# Reading mutations in a minibinder for ribosomal RNA small subunit methyltransferase G

The target is ribosomal RNA small subunit methyltransferase G from Helicobacter pylori.

Target sequence: MNPLLQDYARILLEWNQTHNLSGARNLSELEPQITDALKPLEFVKDFKSCLDIGSGAGLPAIPLALEKPEAQFILLEPRVKRAAFLNYLKSVLPLNNIEIIKKRLEDYQNLLQVDLITSRAVASSSFLIEKSQRFLKDKGYFLFYKGEQLKNEIAYKTTECFMHQKRVYFYKSKESLC

Starting minibinder: MSRREMLRKRLKELFKKLRRLLKIAKDTGDNDEKSETDEQMADTLDEMMAIIQELGDKEGKREAKGYFMALFARN

Predicted starting complex, target first:
Amino acid sequence: MNPLLQDYARILLEWNQTHNLSGARNLSELEPQITDALKPLEFVKDFKSCLDIGSGAGLPAIPLALEKPEAQFILLEPRVKRAAFLNYLKSVLPLNNIEIIKKRLEDYQNLLQVDLITSRAVASSSFLIEKSQRFLKDKGYFLFYKGEQLKNEIAYKTTECFMHQKRVYFYKSKESLC
Amino acid sequence: MSRREMLRKRLKELFKKLRRLLKIAKDTGDNDEKSETDEQMADTLDEMMAIIQELGDKEGKREAKGYFMALFARN
């Protein structure tokens, strides 16, 4: 794991031990979540801009931003304490390529569109697509970190699903929404 | 007054504001006041970190980390 990802993991574990920011209590529990965050880089098309919805404690957005410093990331996180943690991370890690916005998706406004929309949020895939598609470039993609629940959320093609253990990475082009 | 001097002055004001907000948060039994205070602390910390980053202020960064952790621990 690269040193910057190790730094992120140490900070998150430090905050988790006293603050319950995520479910991971030690490195053995957190390291798989970082690997999970990065797995899509093996199959996604190159991207220069990303909107991450419901960024939480930074998974998947922070590992992605650290691995792709040339790409720009917008992190939507409406919860005050979670957004504050993300801003702290920006101040102590080389994350000049992220911007944290303390808004719910429904309240977010931006004229600029991105190449990739990511989410690991619990909201359904259909809701995420409906509310975020206007922010995605015509040739852009959604990338949702899901599991078996995806079949209950949206009709999908098997070519849009990338499997790893219990994870389903739902990778869907905007053009396929017709 | 230079930009750096103005930023250092603003940073001192923001640290004073954080200490006041933390005291209010500790003393209040009102849930609405707790929530409003947490939002003000978070906004204050965000501005402080932007200033700390521009100044390269390592001591300010370490002190601000303590306030971030205090904000997070309150709930």

Every structure and every effect on binding described here is computed by a predictive model, not measured.

## E39W, K65W, L71W and N75W

What happens when tryptophan replaces the binder's Glu39 in helix 2, Lys65 and Leu71 in helix 3, and the terminal Asn75?

Prediction: Predicted affinity falls against the starting design, which remains the reference, the best design so far. Neither binder has a reliable placement on the target, so contacts cannot explain the loss, and no single mutation can be blamed.

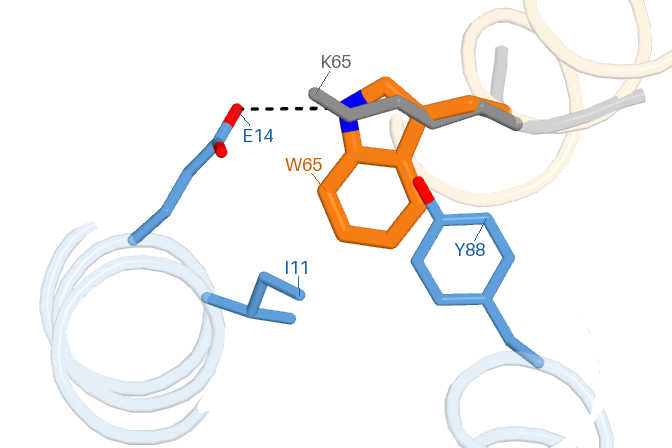
K65W with target Ile11, Glu14 and Tyr88, showing the old side chain in gray, the new one in orange and target residues in blue. In every panel, a dashed line is a polar contact in that particular model; a bond that most other predictions lack is treated as absent in the text.

## F72L

What if the binder's aromatic Phe72, in helix 3, becomes a smaller leucine?

Prediction: This is probably a predicted loss, and the reference stays. Leucine is still hydrophobic, but with the binding arrangement uncertain before and after, no contact accounts for the difference.

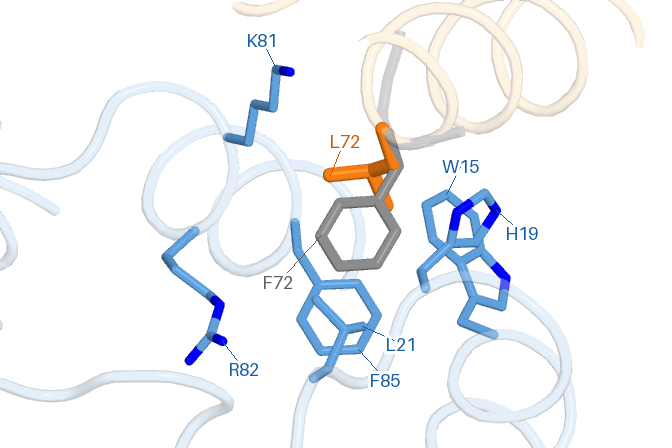
F72L with target Trp15, His19, Leu21, Lys81, Arg82 and Phe85.

## Q53K

How does the binder respond when neutral Gln53, in helix 2, becomes a positively charged lysine?

Prediction: The mutation is predicted to impair binding and is dropped. The candidate's position on the target is still unresolved, so the role of the charge is unclear.

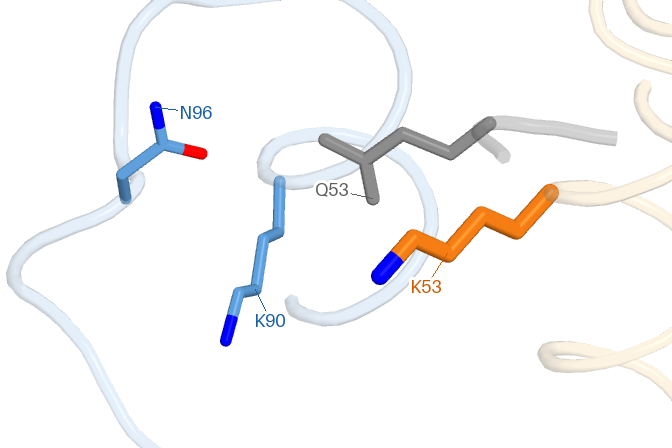
Q53K with target Lys90 and Asn96.

## F72N

What does a small, polar asparagine do in place of the binder's Phe72?

Prediction: Predicted affinity falls, so phenylalanine stays. The mutation removes hydrophobic surface, but there is no trustworthy interface in which to trace the effect.

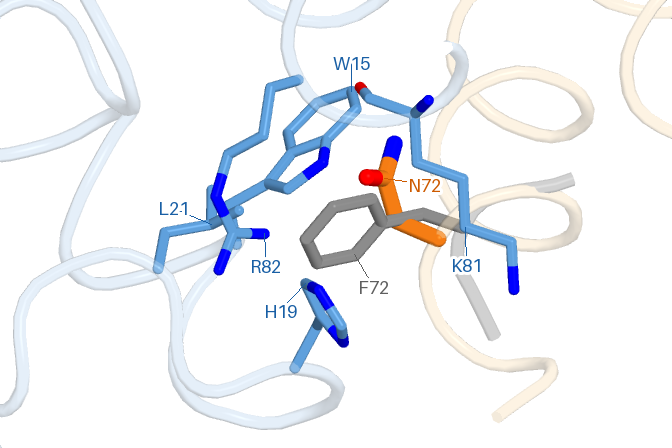
F72N with target Trp15, His19, Leu21, Lys81 and Arg82.

## F72E

What about a negatively charged glutamate at the same binder position?

Prediction: The result is a predicted loss, leaving the starting design as the reference. Here too, the placement is too uncertain for contacts to supply a reason.

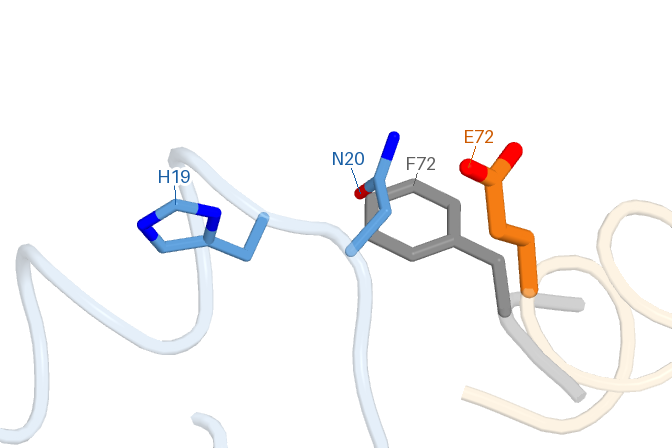
F72E with target His19 and Asn20, the old binder laid onto the new pose.

## D38Q, D46A, M49F and F68L

What follows when the binder's Asp38, Asp46 and Met49 in helix 2 become glutamine, alanine and phenylalanine, and Phe68 in helix 3 becomes leucine?

Prediction: A large predicted gain makes this candidate the reference, and all four mutations carry forward. The binder now has a defined position. Its Leu68 rests against target Trp15, Ala84 and Tyr88, its Phe49 against target Tyr88 and Ser91, and its Ala46 against target Asn87. Binder Gln38 only grazes target Val80 and Lys81.

Both helices thus bring hydrophobic side chains to target Tyr88, a plausible way to shield its ring from water. Removing two carboxylates may also make the binder's face easier to bury. Because the mutations arrive together, none can claim the credit alone.

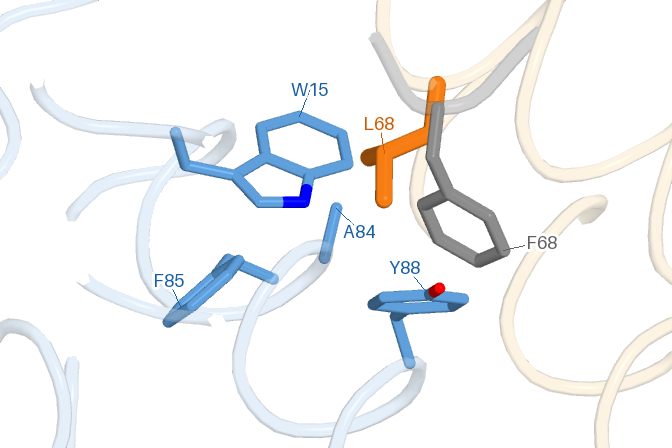
F68L with target Trp15, Ala84, Phe85 and Tyr88.

## R10K

What comes of exchanging the binder's Arg10, in helix 1, for lysine, which has the same charge?

Prediction: Predicted affinity falls, and arginine is retained. Neither side chain touches the target consistently. Binder Glu39 gains packing against target Lys102, but the contacts do not explain the loss.

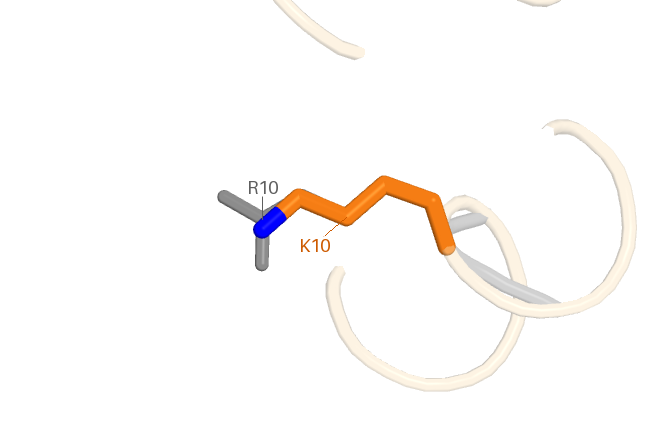
R10K, with no target residue close enough to be drawn.

## F72N in the current reference

How does asparagine at binder position 72 fare in this background?

Prediction: It is predicted to impair binding greatly and is set aside. Binder Phe72 nestles among target Trp15, His19, Leu21, Lys81 and Phe85. Asparagine still touches Trp15 and Lys81 and forms a hydrogen bond to His19, but gives up Leu21 and Phe85. Binder Lys65 also loses its contact with target Trp15.

New contacts from binder Met69, Leu71 and Ala73 do not compensate. The likely lesson is that this largely hydrophobic pocket needs filling more than it needs a hydrogen bond.

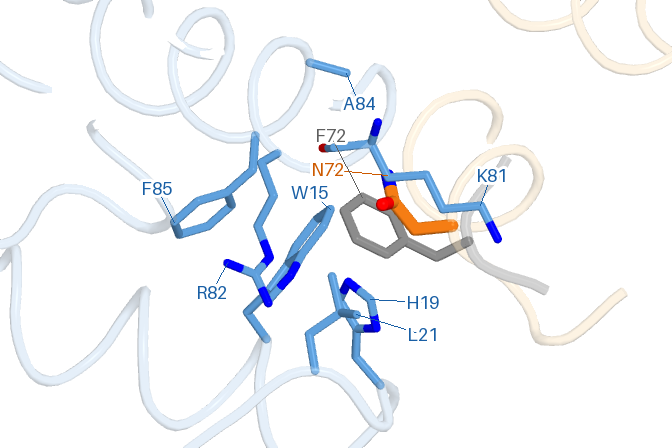
F72N with target Trp15, His19, Leu21, Lys81, Arg82, Ala84 and Phe85.

## R74L

What happens when Arg74, in the binder's C-terminal loop, becomes leucine?

Prediction: Predicted affinity rises sharply, and Leu74 joins the reference. Arginine has no consistent contact with the target, whereas the backbones of binder Leu74 and Phe72 now both hydrogen-bond to target Lys81.

Since these bonds use the binder's main chain, the side chain's role seems indirect. Removing a positive charge may let the tail settle nearer the target's lysine.

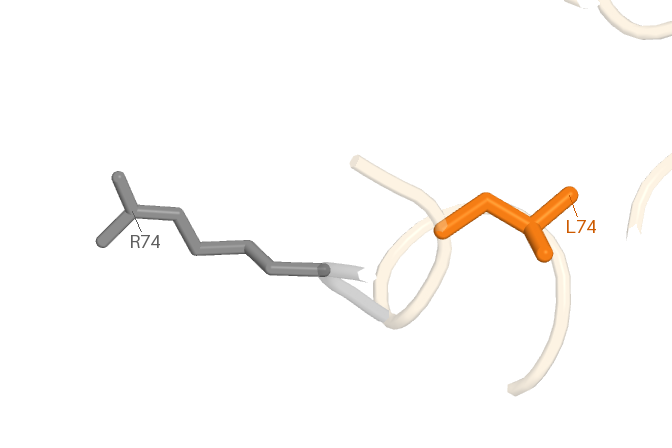
R74L, with no target residue near enough to be drawn.

## F72Y

What does adding a hydroxyl to the binder's Phe72, making it tyrosine, do?

Prediction: It brings a predicted loss, so Phe72 stays. Tyrosine keeps the same pocket contacts and adds a hydrogen bond to the backbone of target Lys81, while binder Lys65 comes away from target Trp15. Burying the hydroxyl may cost more than the bond repays, or it may nudge helix 3.

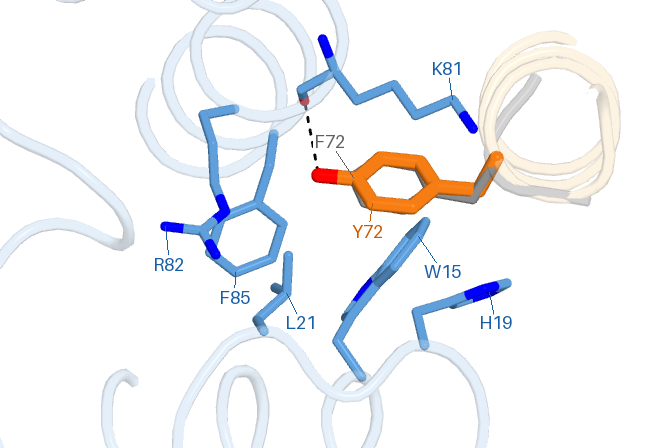
F72Y with target Trp15, His19, Leu21, Lys81, Arg82 and Phe85.

## Q38V, D43I, F49H and Q53W

What if the binder's helix 2 takes valine for Gln38, isoleucine for Asp43, histidine for Phe49 and tryptophan for Gln53?

Prediction: Predicted affinity falls steeply, and none of the four is kept. Binder Asp43 forms a salt bridge with target Lys102, whereas isoleucine finds no lasting partner. Binder Trp53 keeps target Ser91 and reaches Leu93 and Pro94, but forfeits glutamine's hydrogen bond to the backbone of target Lys90.

Binder Val38 sits more firmly on target Val80, and the more polar His49 adds target Asn87 to phenylalanine's contacts. The lost polar pairings may outweigh the extra packing, though the individual effects cannot be separated.

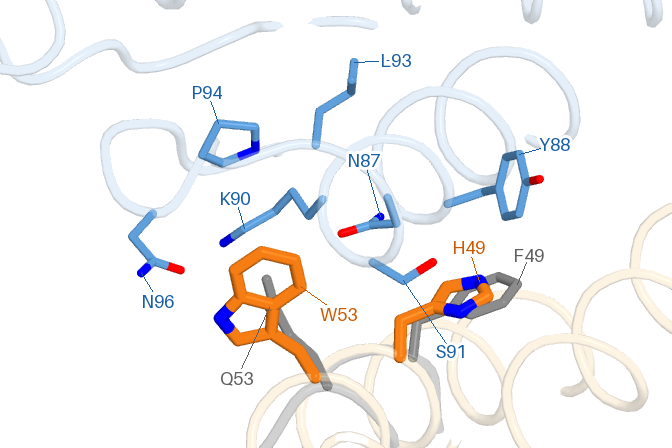
Q53W and F49H with target Asn87, Tyr88, Lys90, Ser91, Leu93, Pro94 and Asn96.

## L71D

How does a negatively charged aspartate fare in place of Leu71, in the binder's helix 3?

Prediction: The predicted loss is large, and leucine remains. Binder Leu71 only brushes target Lys81 and Ala84. Aspartate bonds to Lys81 through its backbone, without a salt bridge, while binder Leu74 loses its own bond to that lysine.

Farther away, binder Gln53 loses its packing on target Ser91, and binder Ala42 and Lys61 gain contacts. Such scattered changes suggest that the binder shifts to accommodate a poorly placed charge.

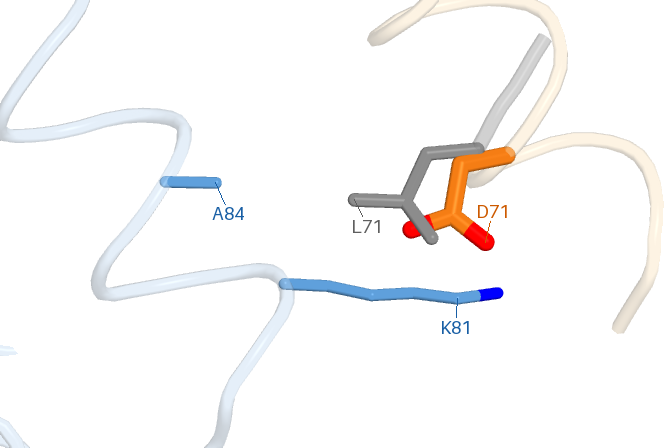
L71D with target Lys81 and Ala84.

## A42V

What results when the binder's Ala42, in helix 2, grows into valine?

Prediction: Valine is predicted to impair binding severely and is not kept. Alanine lightly touches target Val80 and Ala84, while valine presses on both and on Lys102. Binder Glu39 and Gln53 gain contacts, but binder Phe72 loses target Phe85.

The branched side chain may act as a wedge that unseats Phe72. Valine also generally suits helices less well than alanine.

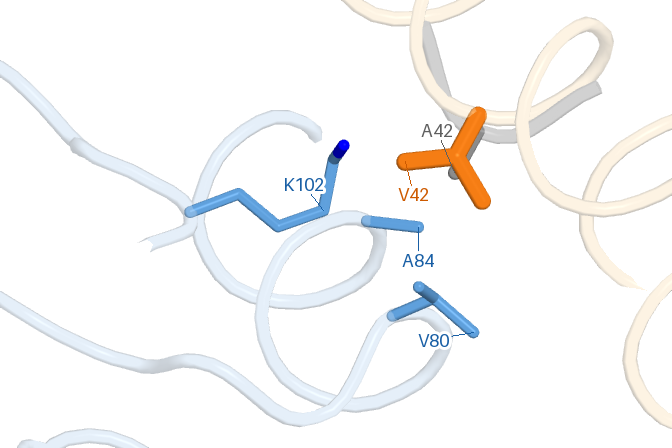
A42V with target Val80, Ala84 and Lys102.

## E39H

What happens when histidine replaces Glu39 in the binder's helix 2?

Prediction: A slight predicted gain brings His39 into the reference. Glutamate lies against target Val80 and forms a salt bridge with target Lys102. Histidine keeps Val80, and both packs against Lys102 and hydrogen-bonds to it.

Binder Ala42 now also meets target Lys102, and binder Leu71 meets target Val80. A closer fit seems to just outweigh the lost charge pair.

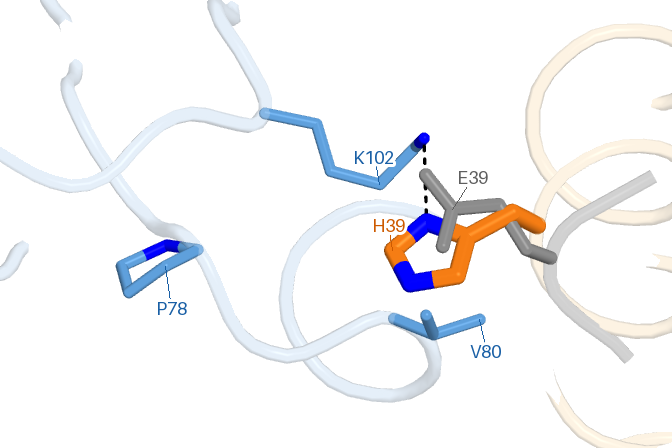
E39H with target Pro78, Val80 and Lys102.

## K61L

What does leucine do in place of Lys61 in the binder's helix 3?

Prediction: Predicted affinity rises slightly, and the mutation is kept. Lysine hardly reaches target Val92, whereas leucine lies against both Val92 and Tyr88. Binder Phe49 also gains contact with target Asn87. A nonpolar side chain plausibly suits this hydrophobic patch better than a charged one.

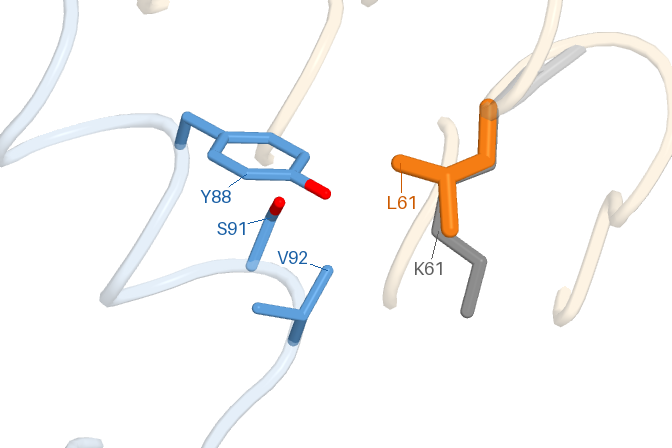
K61L with target Tyr88, Ser91 and Val92.

## What this target wants from a binder

The best design overall carries D38Q, E39H, D46A, M49F, K61L, F68L and R74L. It has a confidently modelled interface and shows a large predicted gain over the start.

Final sequence: MSRREMLRKRLKELFKKLRRLLKIAKDTGDNDEKSETQHQMADTLAEMFAIIQELGDKEGLREAKGYLMALFALN

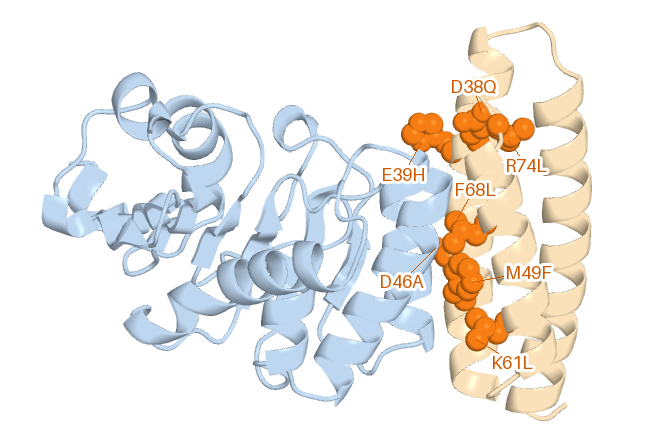
The final complex, with the target pale blue, the binder pale orange and side chains that differ from the start as orange spheres.

The predictions favor a hydrophobic core presented by binder helices 2 and 3. Phenylalanine is preferred at binder position 72, among target Trp15, His19, Leu21, Lys81 and Phe85. Binder Phe49, Leu61 and Leu68 gather around target Tyr88, while binder Lys65, Leu68 and Met69 cover target Trp15. Alanine at binder positions 42 and 46 probably allows a close approach.

Around that core, the favored design supplies polar partners. Binder His39 and Asp43 engage target Lys102, binder Gln53 bonds to the backbone of target Lys90, and binder Lys65 pairs with target Glu14. With an uncharged leucine at position 74, the binder's backbone bonds to target Lys81.

The predictions argue against polar replacements at binder position 72, aspartate at 71 and valine's extra bulk at 42. They also counsel against judging a mutation by the contacts it adds without checking those it costs elsewhere.